The target is a universal stress protein from Pseudonocardiaceae.

Target sequence: MSESRTIVVGVDGSAQSRAALRWALAEARPGDRVRAMLVRVRDELLPGTSYAIQPHGRIPVGDDSAYTGLLHSTVQETREPGAPEVEEVVLSGDPATELNKASADADLLVVGSHGARPLTELLVGSVATQVVRHAHCPVVVMTAHAAQ

Starting minibinder sequence: QFRPPRVAILVGPDSVFMLRRIDPNRARVTIFDANGSRVIDVRIEEDANGLRISPEDRAAIEREPALSREQFDEARRRALQ

The two are predicted to dock like this:
């Protein structure tokens, strides 16, 4: 057996990111580490509210538990019995930047093709584009098992 | 001088292809099917929303035959080597 791998997965609550996590868990071998990363975008308030726009919708400003909860529920909904444990990481910043940084210490980076709102004319969305461009390890981009 | 990594883009549960950017306007796509792999070059355009290809090229990539689960797993492994 060569070396165990670290597989990093970008999670934003979208169907594509769930597919990415599911794929990574199925790909993992005994001894591999799976790290699910949710990167919250810097808060920009909607005018006249205490809510910020995030890739997965609106979140109350300063409510870190909402992001931790979103990541945890995504992991729990995706894991099957016997699946590897998943390290859950929540960070603040630009998703592409943080995923590319993490790729320097990873053997594989897995992301969804699009964020929460895919456009049909796009092959991949903005995060996946930047990851493909700058990652330090091989990248898997999961398309939605979308509308069939 | 940093070279882009290889990318395996999984179109669906039964299909896989790999995309590698050649230059700002072109990408090389390796498509895996039951007969092995084949390569096409496609024109791409990057903007703030992501990476786009012509509808014609997109349709060509997406028309790949369904693979068995075993064939899909093997194609996936080869794409990541």
């Amino acid at each position: 057996m060569s070396e165990s791998r670290t597989i990093v997965v970008g999670v934003d609550g979208s169907a594509q990111s769930r597919a990415a996590l599911r794929w990574a868990l199925a790909e993992a071998r005994p001894g591999d580490r799976v790290r699910a990363m949710l990167v919250r975008v810097r808060d920009e308030l909607l005018p006249g509210t205490s809510y910020a726009i995030q890739p997965h919708g609106r979140i109350p400003v300063g409510d870190d538990s909402a992001y931790t909860g979103l990541l945890h529920s995504t992991v729990q909904e995706t894991r099957e019995p016997g699946a590897p444990e998943v390290e859950e990481v929540v960070l603040s910043g630009d998703p592409a930047t943080e995923l590319n940084k993490a790729s320097a210490d990873a053997d594989l980076l897995v992301v969804g093709s699009h964020g929460a709102r895919p456009l049909t004319e796009l092959l991949v969305g903005s995060v996946a584009t930047q990851v493909v461009r700058h990652a330090h390890c091989p990248v898997v981009v999961m398309t939605a098992h979308a509308a069939q | 001088q940093f070279r882009p990594p290889r990318v395996a883009i999984l179109v669906g549960p039964d299909s896989v292809f790999m995309l590698r950017r050649i230059d700002p306007n072109r990408a090389r796509v390796t498509i895996f099917d039951a007969n092995g792999s084949r390569v096409i070059d496609v024109r791409i355009e990057e903007d703030a929303n992501g990476l786009r290809i012509s509808p014609e090229d997109r349709a060509a990539i997406e028309r790949e035959p369904a693979l068995s689960r075993e064939q899909f797993d093997e194609a996936r492994r080869r794409a990541l080597q």

All structures and binding effects here are computed rather than measured, and could be mistaken.

Is the design with Ala48→Gly, Leu51→Lys, Arg52→Ser and Ile53→Val an improvement over the starting binder? No, it is a predicted step backward. Originally, binder Leu51 pairs its backbone with target Leu123 and Val124, Arg52 forms a salt bridge with target Glu121, and Ile53 rests on target Leu123. The mutant cannot be placed reliably. A charge beside greasy residues and the loss of the salt bridge are plausible causes, though neither is tested alone.

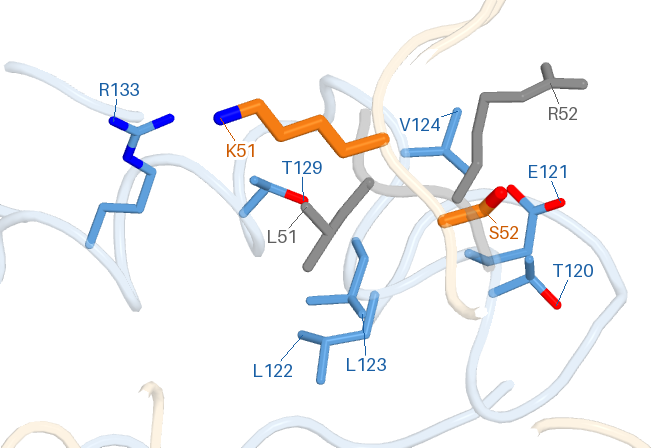
Binder Leu51→Lys and Arg52→Ser near target Glu121, Leu123 and Val124, with old side chains gray, new ones orange and target residues blue. Each close-up shows one of several predicted models, with close polar atoms joined by dashes; only those that persist from model to model count as bonds in the text.

What do Val7→Pro, Gly12→Asp, Pro13→Asp and Glu64→Val do to binding? They strengthen predicted binding, and all four are kept. Binder position 12 trades a backbone hydrogen bond with target Thr143 for contact with His145, while position 13 shifts from target His145 to Ala146. Binder Pro5 and Arg6 also gain contacts with target Arg133 and Cys137, perhaps because Pro7 stiffens their loop. The credit belongs to the group.

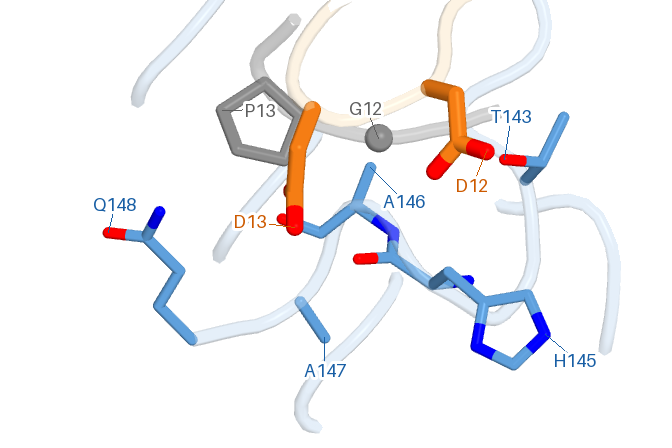
Binder Gly12→Asp and Pro13→Asp near target Thr143, His145 and Ala146.

Does Ile53→Thr enhance affinity over the best design so far? No, computed affinity is comparable, and isoleucine stays. Binder Ile53 leans on target Leu123, whereas the smaller, polar threonine only grazes target Glu121. Binder Leu10 loses touch with the same leucine, so these hydrophobic contacts seem dispensable here.

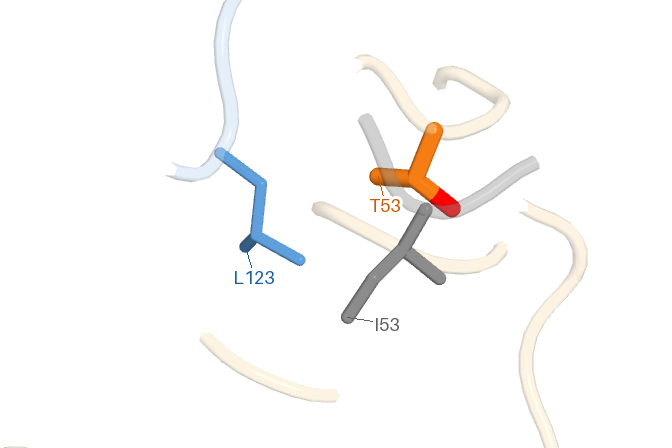
Binder Ile53→Thr beside target Leu123.

Could Val11→His give the binder a tighter hold on the target? No, the modelled hold is far looser. Binder Val11 pairs its backbone with target Val141 and Thr143 and lays its side chain against Met142. With histidine, no dependable binding arrangement emerges. Valine's branched shape favors strands, and a polar ring probably suits this hydrophobic strand edge poorly.

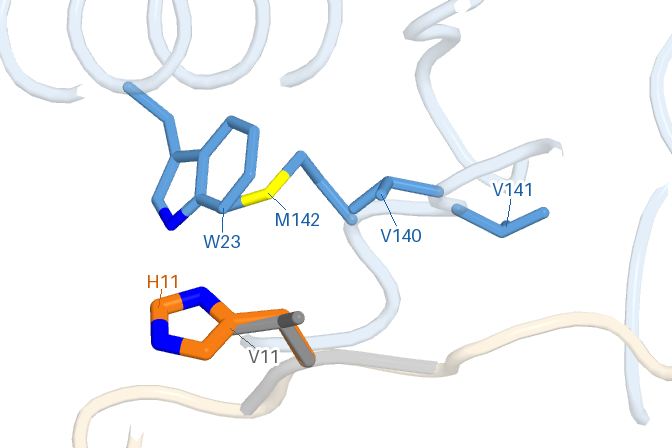
Binder Val11→His near target Trp23, Val141 and Met142.

Does Asp13→Phe reduce the binder's affinity? Yes, predicted affinity decreases. Binder Asp13 sits in a loop against target Ala146, and the mutant's position on the target is uncertain. A large aromatic ring may be hard to accommodate in this turn.

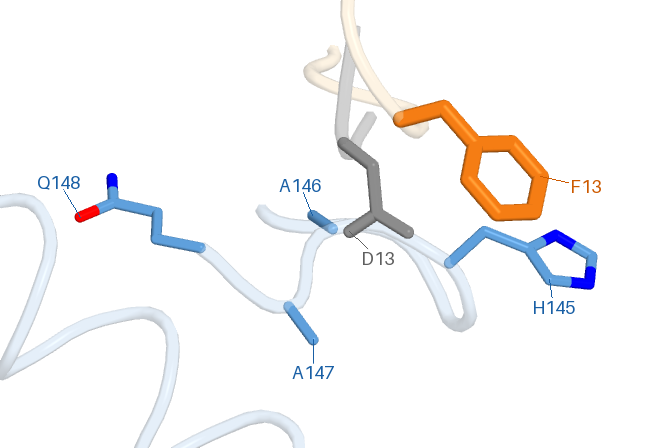
Binder Asp13→Phe near target His145 and Ala146.

Do Ala8→Val and Arg52→Lys improve on the best design so far? No, they are a computed step backward. Binder Ala8 faces target Val132 from the first strand, while Arg52 lies against target Leu122. The altered complex is too uncertain to read. Valine might crowd a space sized for alanine, or lysine might fit less well than arginine.

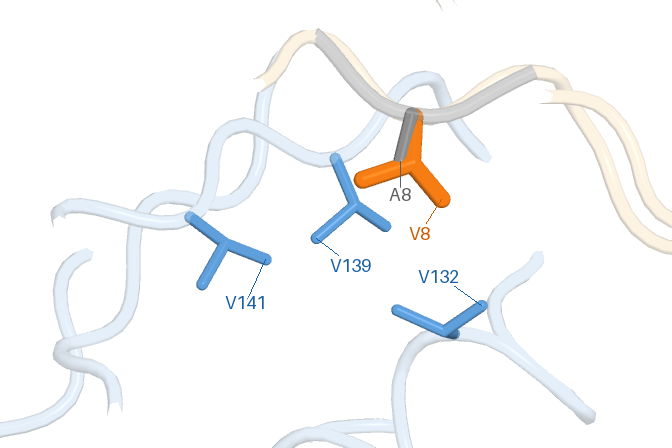
Binder Ala8→Val near target Val132, Val139 and Val141.

What does Asp12→Val do to binding? Nothing notable: predicted binding holds steady, and aspartate remains. Binder Asp12 contacts target His145, while valine merely brushes Thr143. A backbone hydrogen bond from binder Leu51 to target Thr129 also disappears. Apparently the end of the first strand does not require a negative charge.

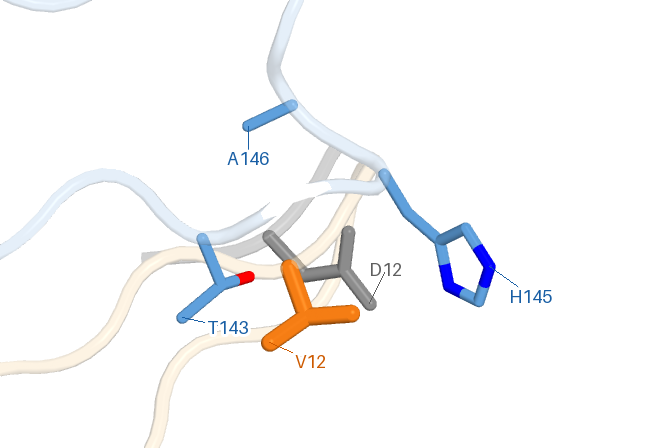
Binder Asp12→Val near target Thr143 and His145.

Does the Arg6→Pro design show enhanced affinity? Yes, modelled affinity is enhanced, and the mutation is carried forward. Binder Arg6 touches target Cys137 and Pro138; proline extends that patch to Ala135 and His136. Next door, binder Pro7 gains a backbone hydrogen bond with target Val139, although bonds to target Val124 and Ser126 are lost elsewhere. Proline's ring restricts the backbone and may hold this loop in a shape that fits.

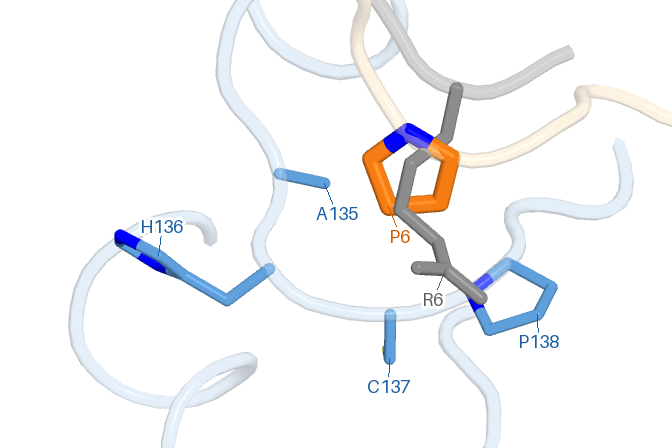
Binder Arg6→Pro near target Ala135, His136, Cys137 and Pro138.

Could Glu62→Trp tighten the binder's hold? No, a much looser hold is expected. Binder Glu62 has no lasting contact with the target, whereas tryptophan reaches target Thr120, Glu121 and Leu122. Other contacts appear too, but binder Asn49 and Leu51 lose backbone bonds to target Gly125 and Leu122. The bulky ring may push the neighboring strand pairing out of position, so added contacts need not mean a better fit.

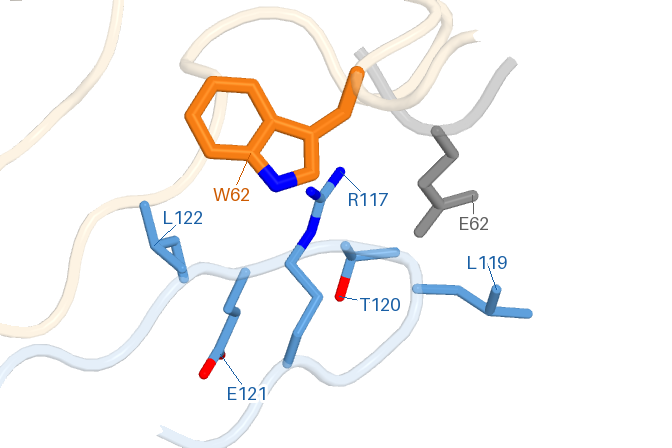
Binder Glu62→Trp near target Thr120, Glu121 and Leu122.

Does Val11→Tyr reduce affinity? Yes, computed affinity falls. Tyrosine preserves valine's backbone pairing and adds contact with target Val140 and a hydrogen bond to Trp23. However, binder Asp12, Leu51 and Leu80 lose contacts with target His145, Leu122 and Glu27, respectively. Together with the histidine result, this suggests that a ring here is costly, even one that finds partners.

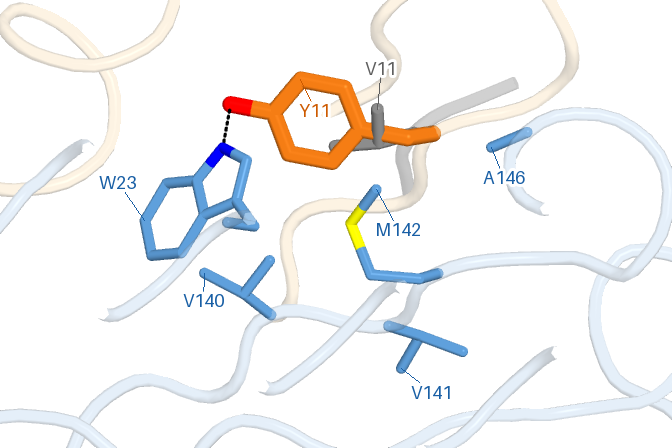
Binder Val11→Tyr near target Trp23, Val140 and Met142.

Is the design with Pro7→Ile, Glu46→Leu, Arg52→Ala and Glu62→Val an improvement? No, it is predicted to be a large step backward. In the best design so far, binder Glu46 and Arg52 form salt bridges with target Arg133 and Glu121, and Pro7 bonds to the backbone of target Val139. The mutant yields no trustworthy complex. Removing both charges while freeing the proline loop could explain this, but the effects cannot be separated.

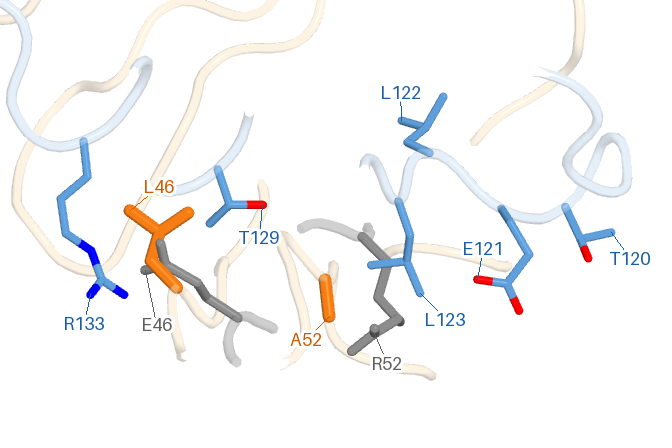
Binder Glu46→Leu and Arg52→Ala near target Glu121 and Arg133.

What does Ser15→Met do to binding? It weakens modelled binding. Neither side chain engages the target consistently from the binder's second strand. Binder Pro6 loses contact with target Ala135 and Cys137, and Pro7 its bond to target Val139, while hydrogen bonds form elsewhere. The effect is probably indirect, through a shift in how the binder sits.

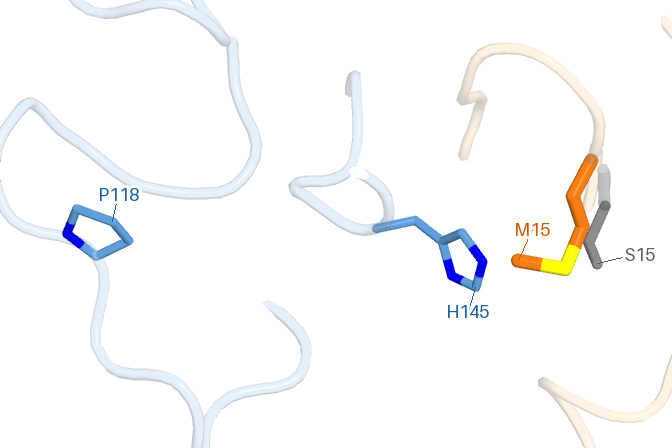
Binder Ser15→Met with target Pro118 and His145.

Does Asp33→Ser enhance affinity over the best design so far? Yes, predicted affinity is enhanced, and serine is adopted. This binder loop position lies away from the target before and after, so the contacts do not explain the gain.

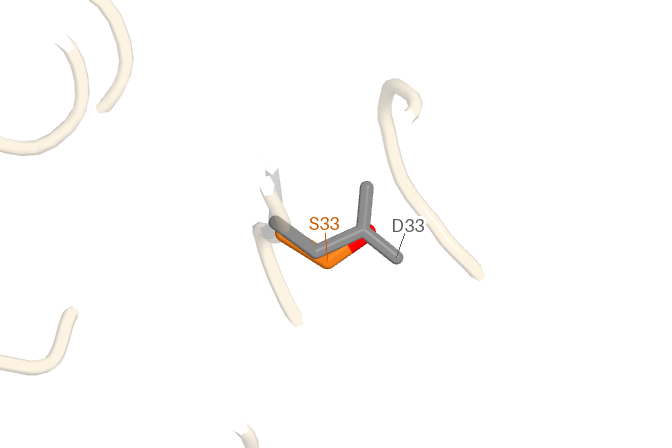
Binder Asp33→Ser, with no target residue close enough to draw.

Could Asp12→Ala, Leu51→Arg, Arg63→Met and Arg76→Glu give a tighter hold? No, the computed hold is far looser. Binder Leu51 nestles against target Leu122 and Leu123, while Arg76, on the binder's helix, lies on target Trp23 and forms a salt bridge with Glu27. How the mutant would dock is unclear. It plausibly suffers from a charge in the leucine patch and from repulsion by that target glutamate, though no single mutation can be blamed.

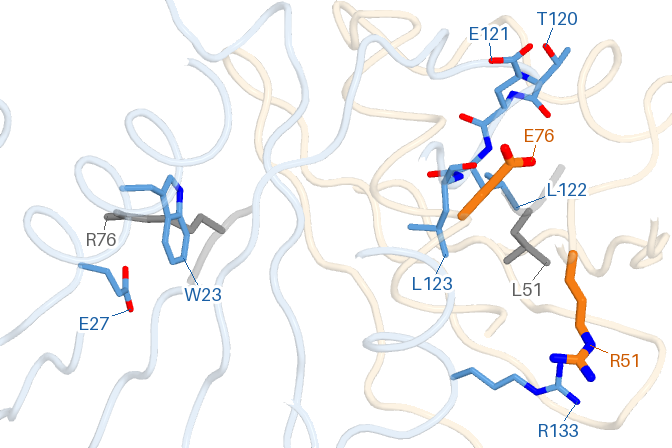
Binder Leu51→Arg and Arg76→Glu, laid onto the earlier design's pose, near target Trp23, Glu27, Leu122 and Leu123.

Does Asn49→Gln lower the binder's affinity? Yes, affinity is expected to decrease. Both residues make a backbone hydrogen bond with target Gly125, but binder Leu10 loses contact with target Val141. Asparagine adopts tight turns more readily than glutamine, which may matter in this loop; the local contacts offer no explanation.

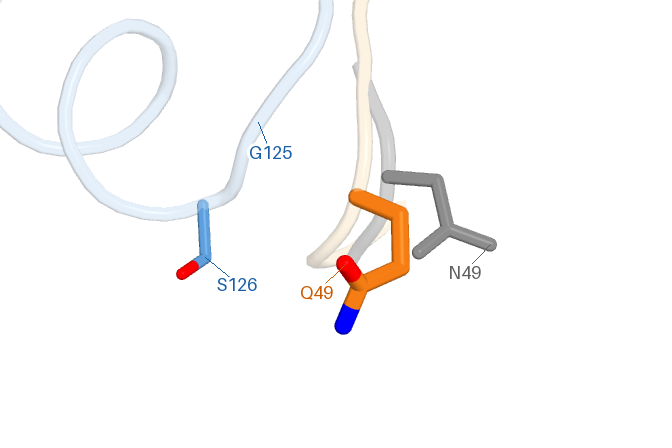
Binder Asn49→Gln near target Gly125 and Ser126.

Is the design with Leu19→Ala and Arg21→Lys an improvement? No, it is a major predicted setback. Binder Leu19 only skims target Leu122 and Val132, and binder Arg21 sits near the similarly charged target Arg133. No convincing placement is found for the mutant. Lysine keeps the positive charge, while alanine may leave a cavity that weakens support for the binding strands.

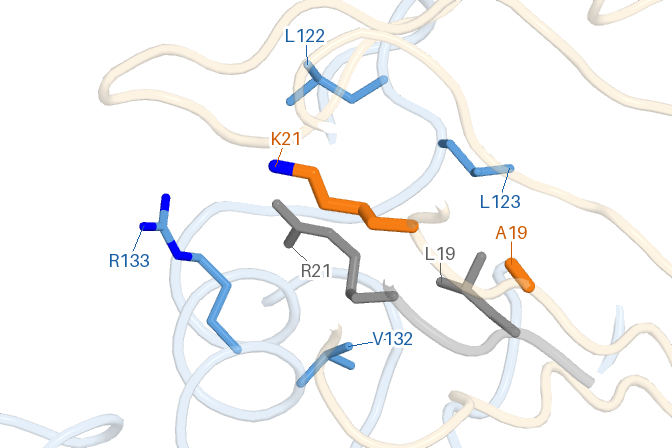
Binder Leu19→Ala and Arg21→Lys near target Leu122, Val132 and Arg133.

What do Phe17→Leu and Phe72→Leu do to binding? They strengthen computed binding, and both are retained. In the best design so far, neither phenylalanine keeps hold of the target. Afterward, binder Leu17 lightly touches target Leu122, while Leu72 in the binder's helix stays out of the interface. The smaller side chains may improve internal packing, but the contacts say little.

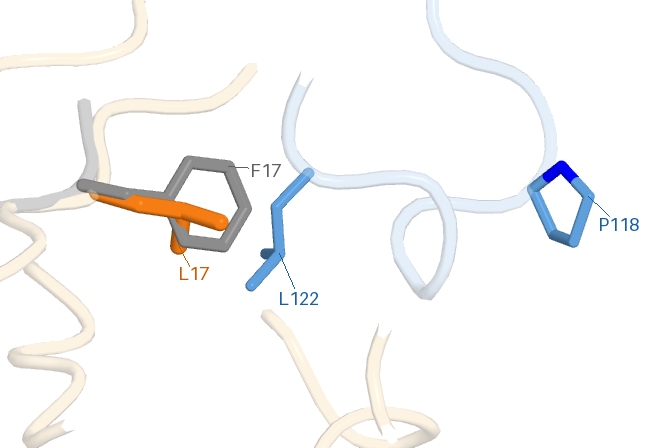
Binder Phe17→Leu near target Pro118 and Leu122.

Does the Arg63→Gly design show enhanced affinity? Yes, modelled affinity is enhanced, and glycine is kept. Neither residue engages the target from this binder loop. Elsewhere, binder Asp13 gains a hydrogen bond to target His145, and binder Glu46 loses contact with target Thr129. Glycine's backbone freedom may let the binder settle differently.

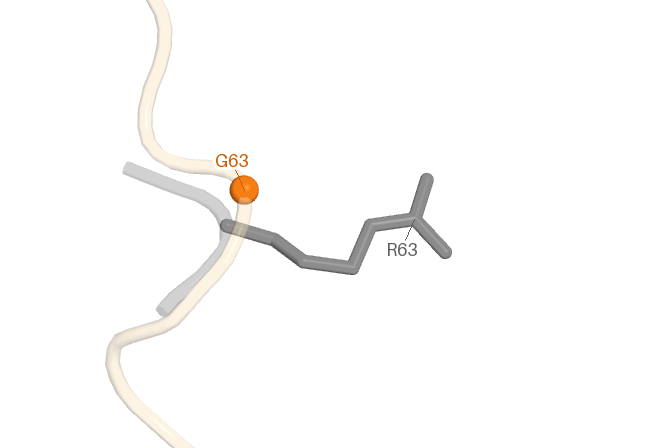
Binder Arg63→Gly, with no target residue near enough to show.

This last design is the best overall, with predicted binding far better than at the start. It carries Arg6→Pro, Val7→Pro, Gly12→Asp, Pro13→Asp, Phe17→Leu, Asp33→Ser, Arg63→Gly, Glu64→Val and Phe72→Leu.

Final sequence: QFRPPPPAILVDDDSVLMLRRIDPNRARVTIFSANGSRVIDVRIEEDANGLRISPEDRAAIEGVPALSREQLDEARRRALQ

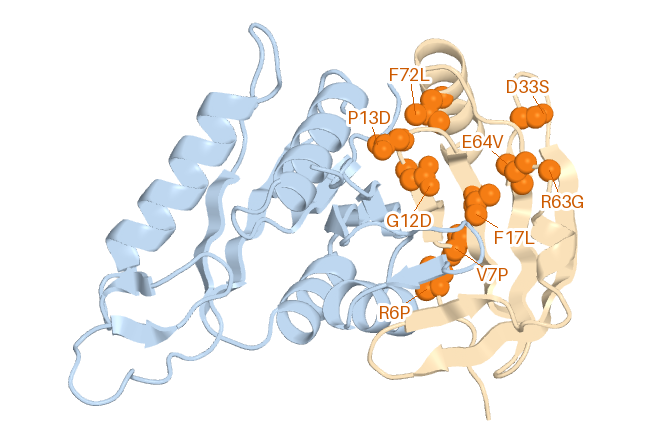
The whole final complex, with the target pale blue, the binder pale orange and side chains that differ from the start as orange spheres.

The predictions favor a binder that pairs backbones with two stretches of the target. Along the first, binder Pro7, Ile9 and Val11 bond to target Val139, Val141 and Thr143. Compact hydrophobic side chains suit this edge: valine at binder position 11, probably alanine at 8, and proline at 6 against the target's Ala135 to Pro138 loop.

Along the second, binder Asn49, Leu51 and Ile53 follow the target from Gly125 back to Thr120. Asparagine is preferred to glutamine at binder position 49, while 53 tolerates threonine. Grouped mutations suggest keeping binder Leu51 against target Leu122 and Leu123, Arg52 opposite target Glu121, and Leu19 as hydrophobic support. From the helix, binder Arg76 and Leu80 cover target Trp23.

The predictions argue against aromatic rings at binder positions 11, 13 and 62, methionine at 15, and probably positive charge at 51. They also reward serine at 33 and glycine at 63, so binder loops outside the interface deserve attention too.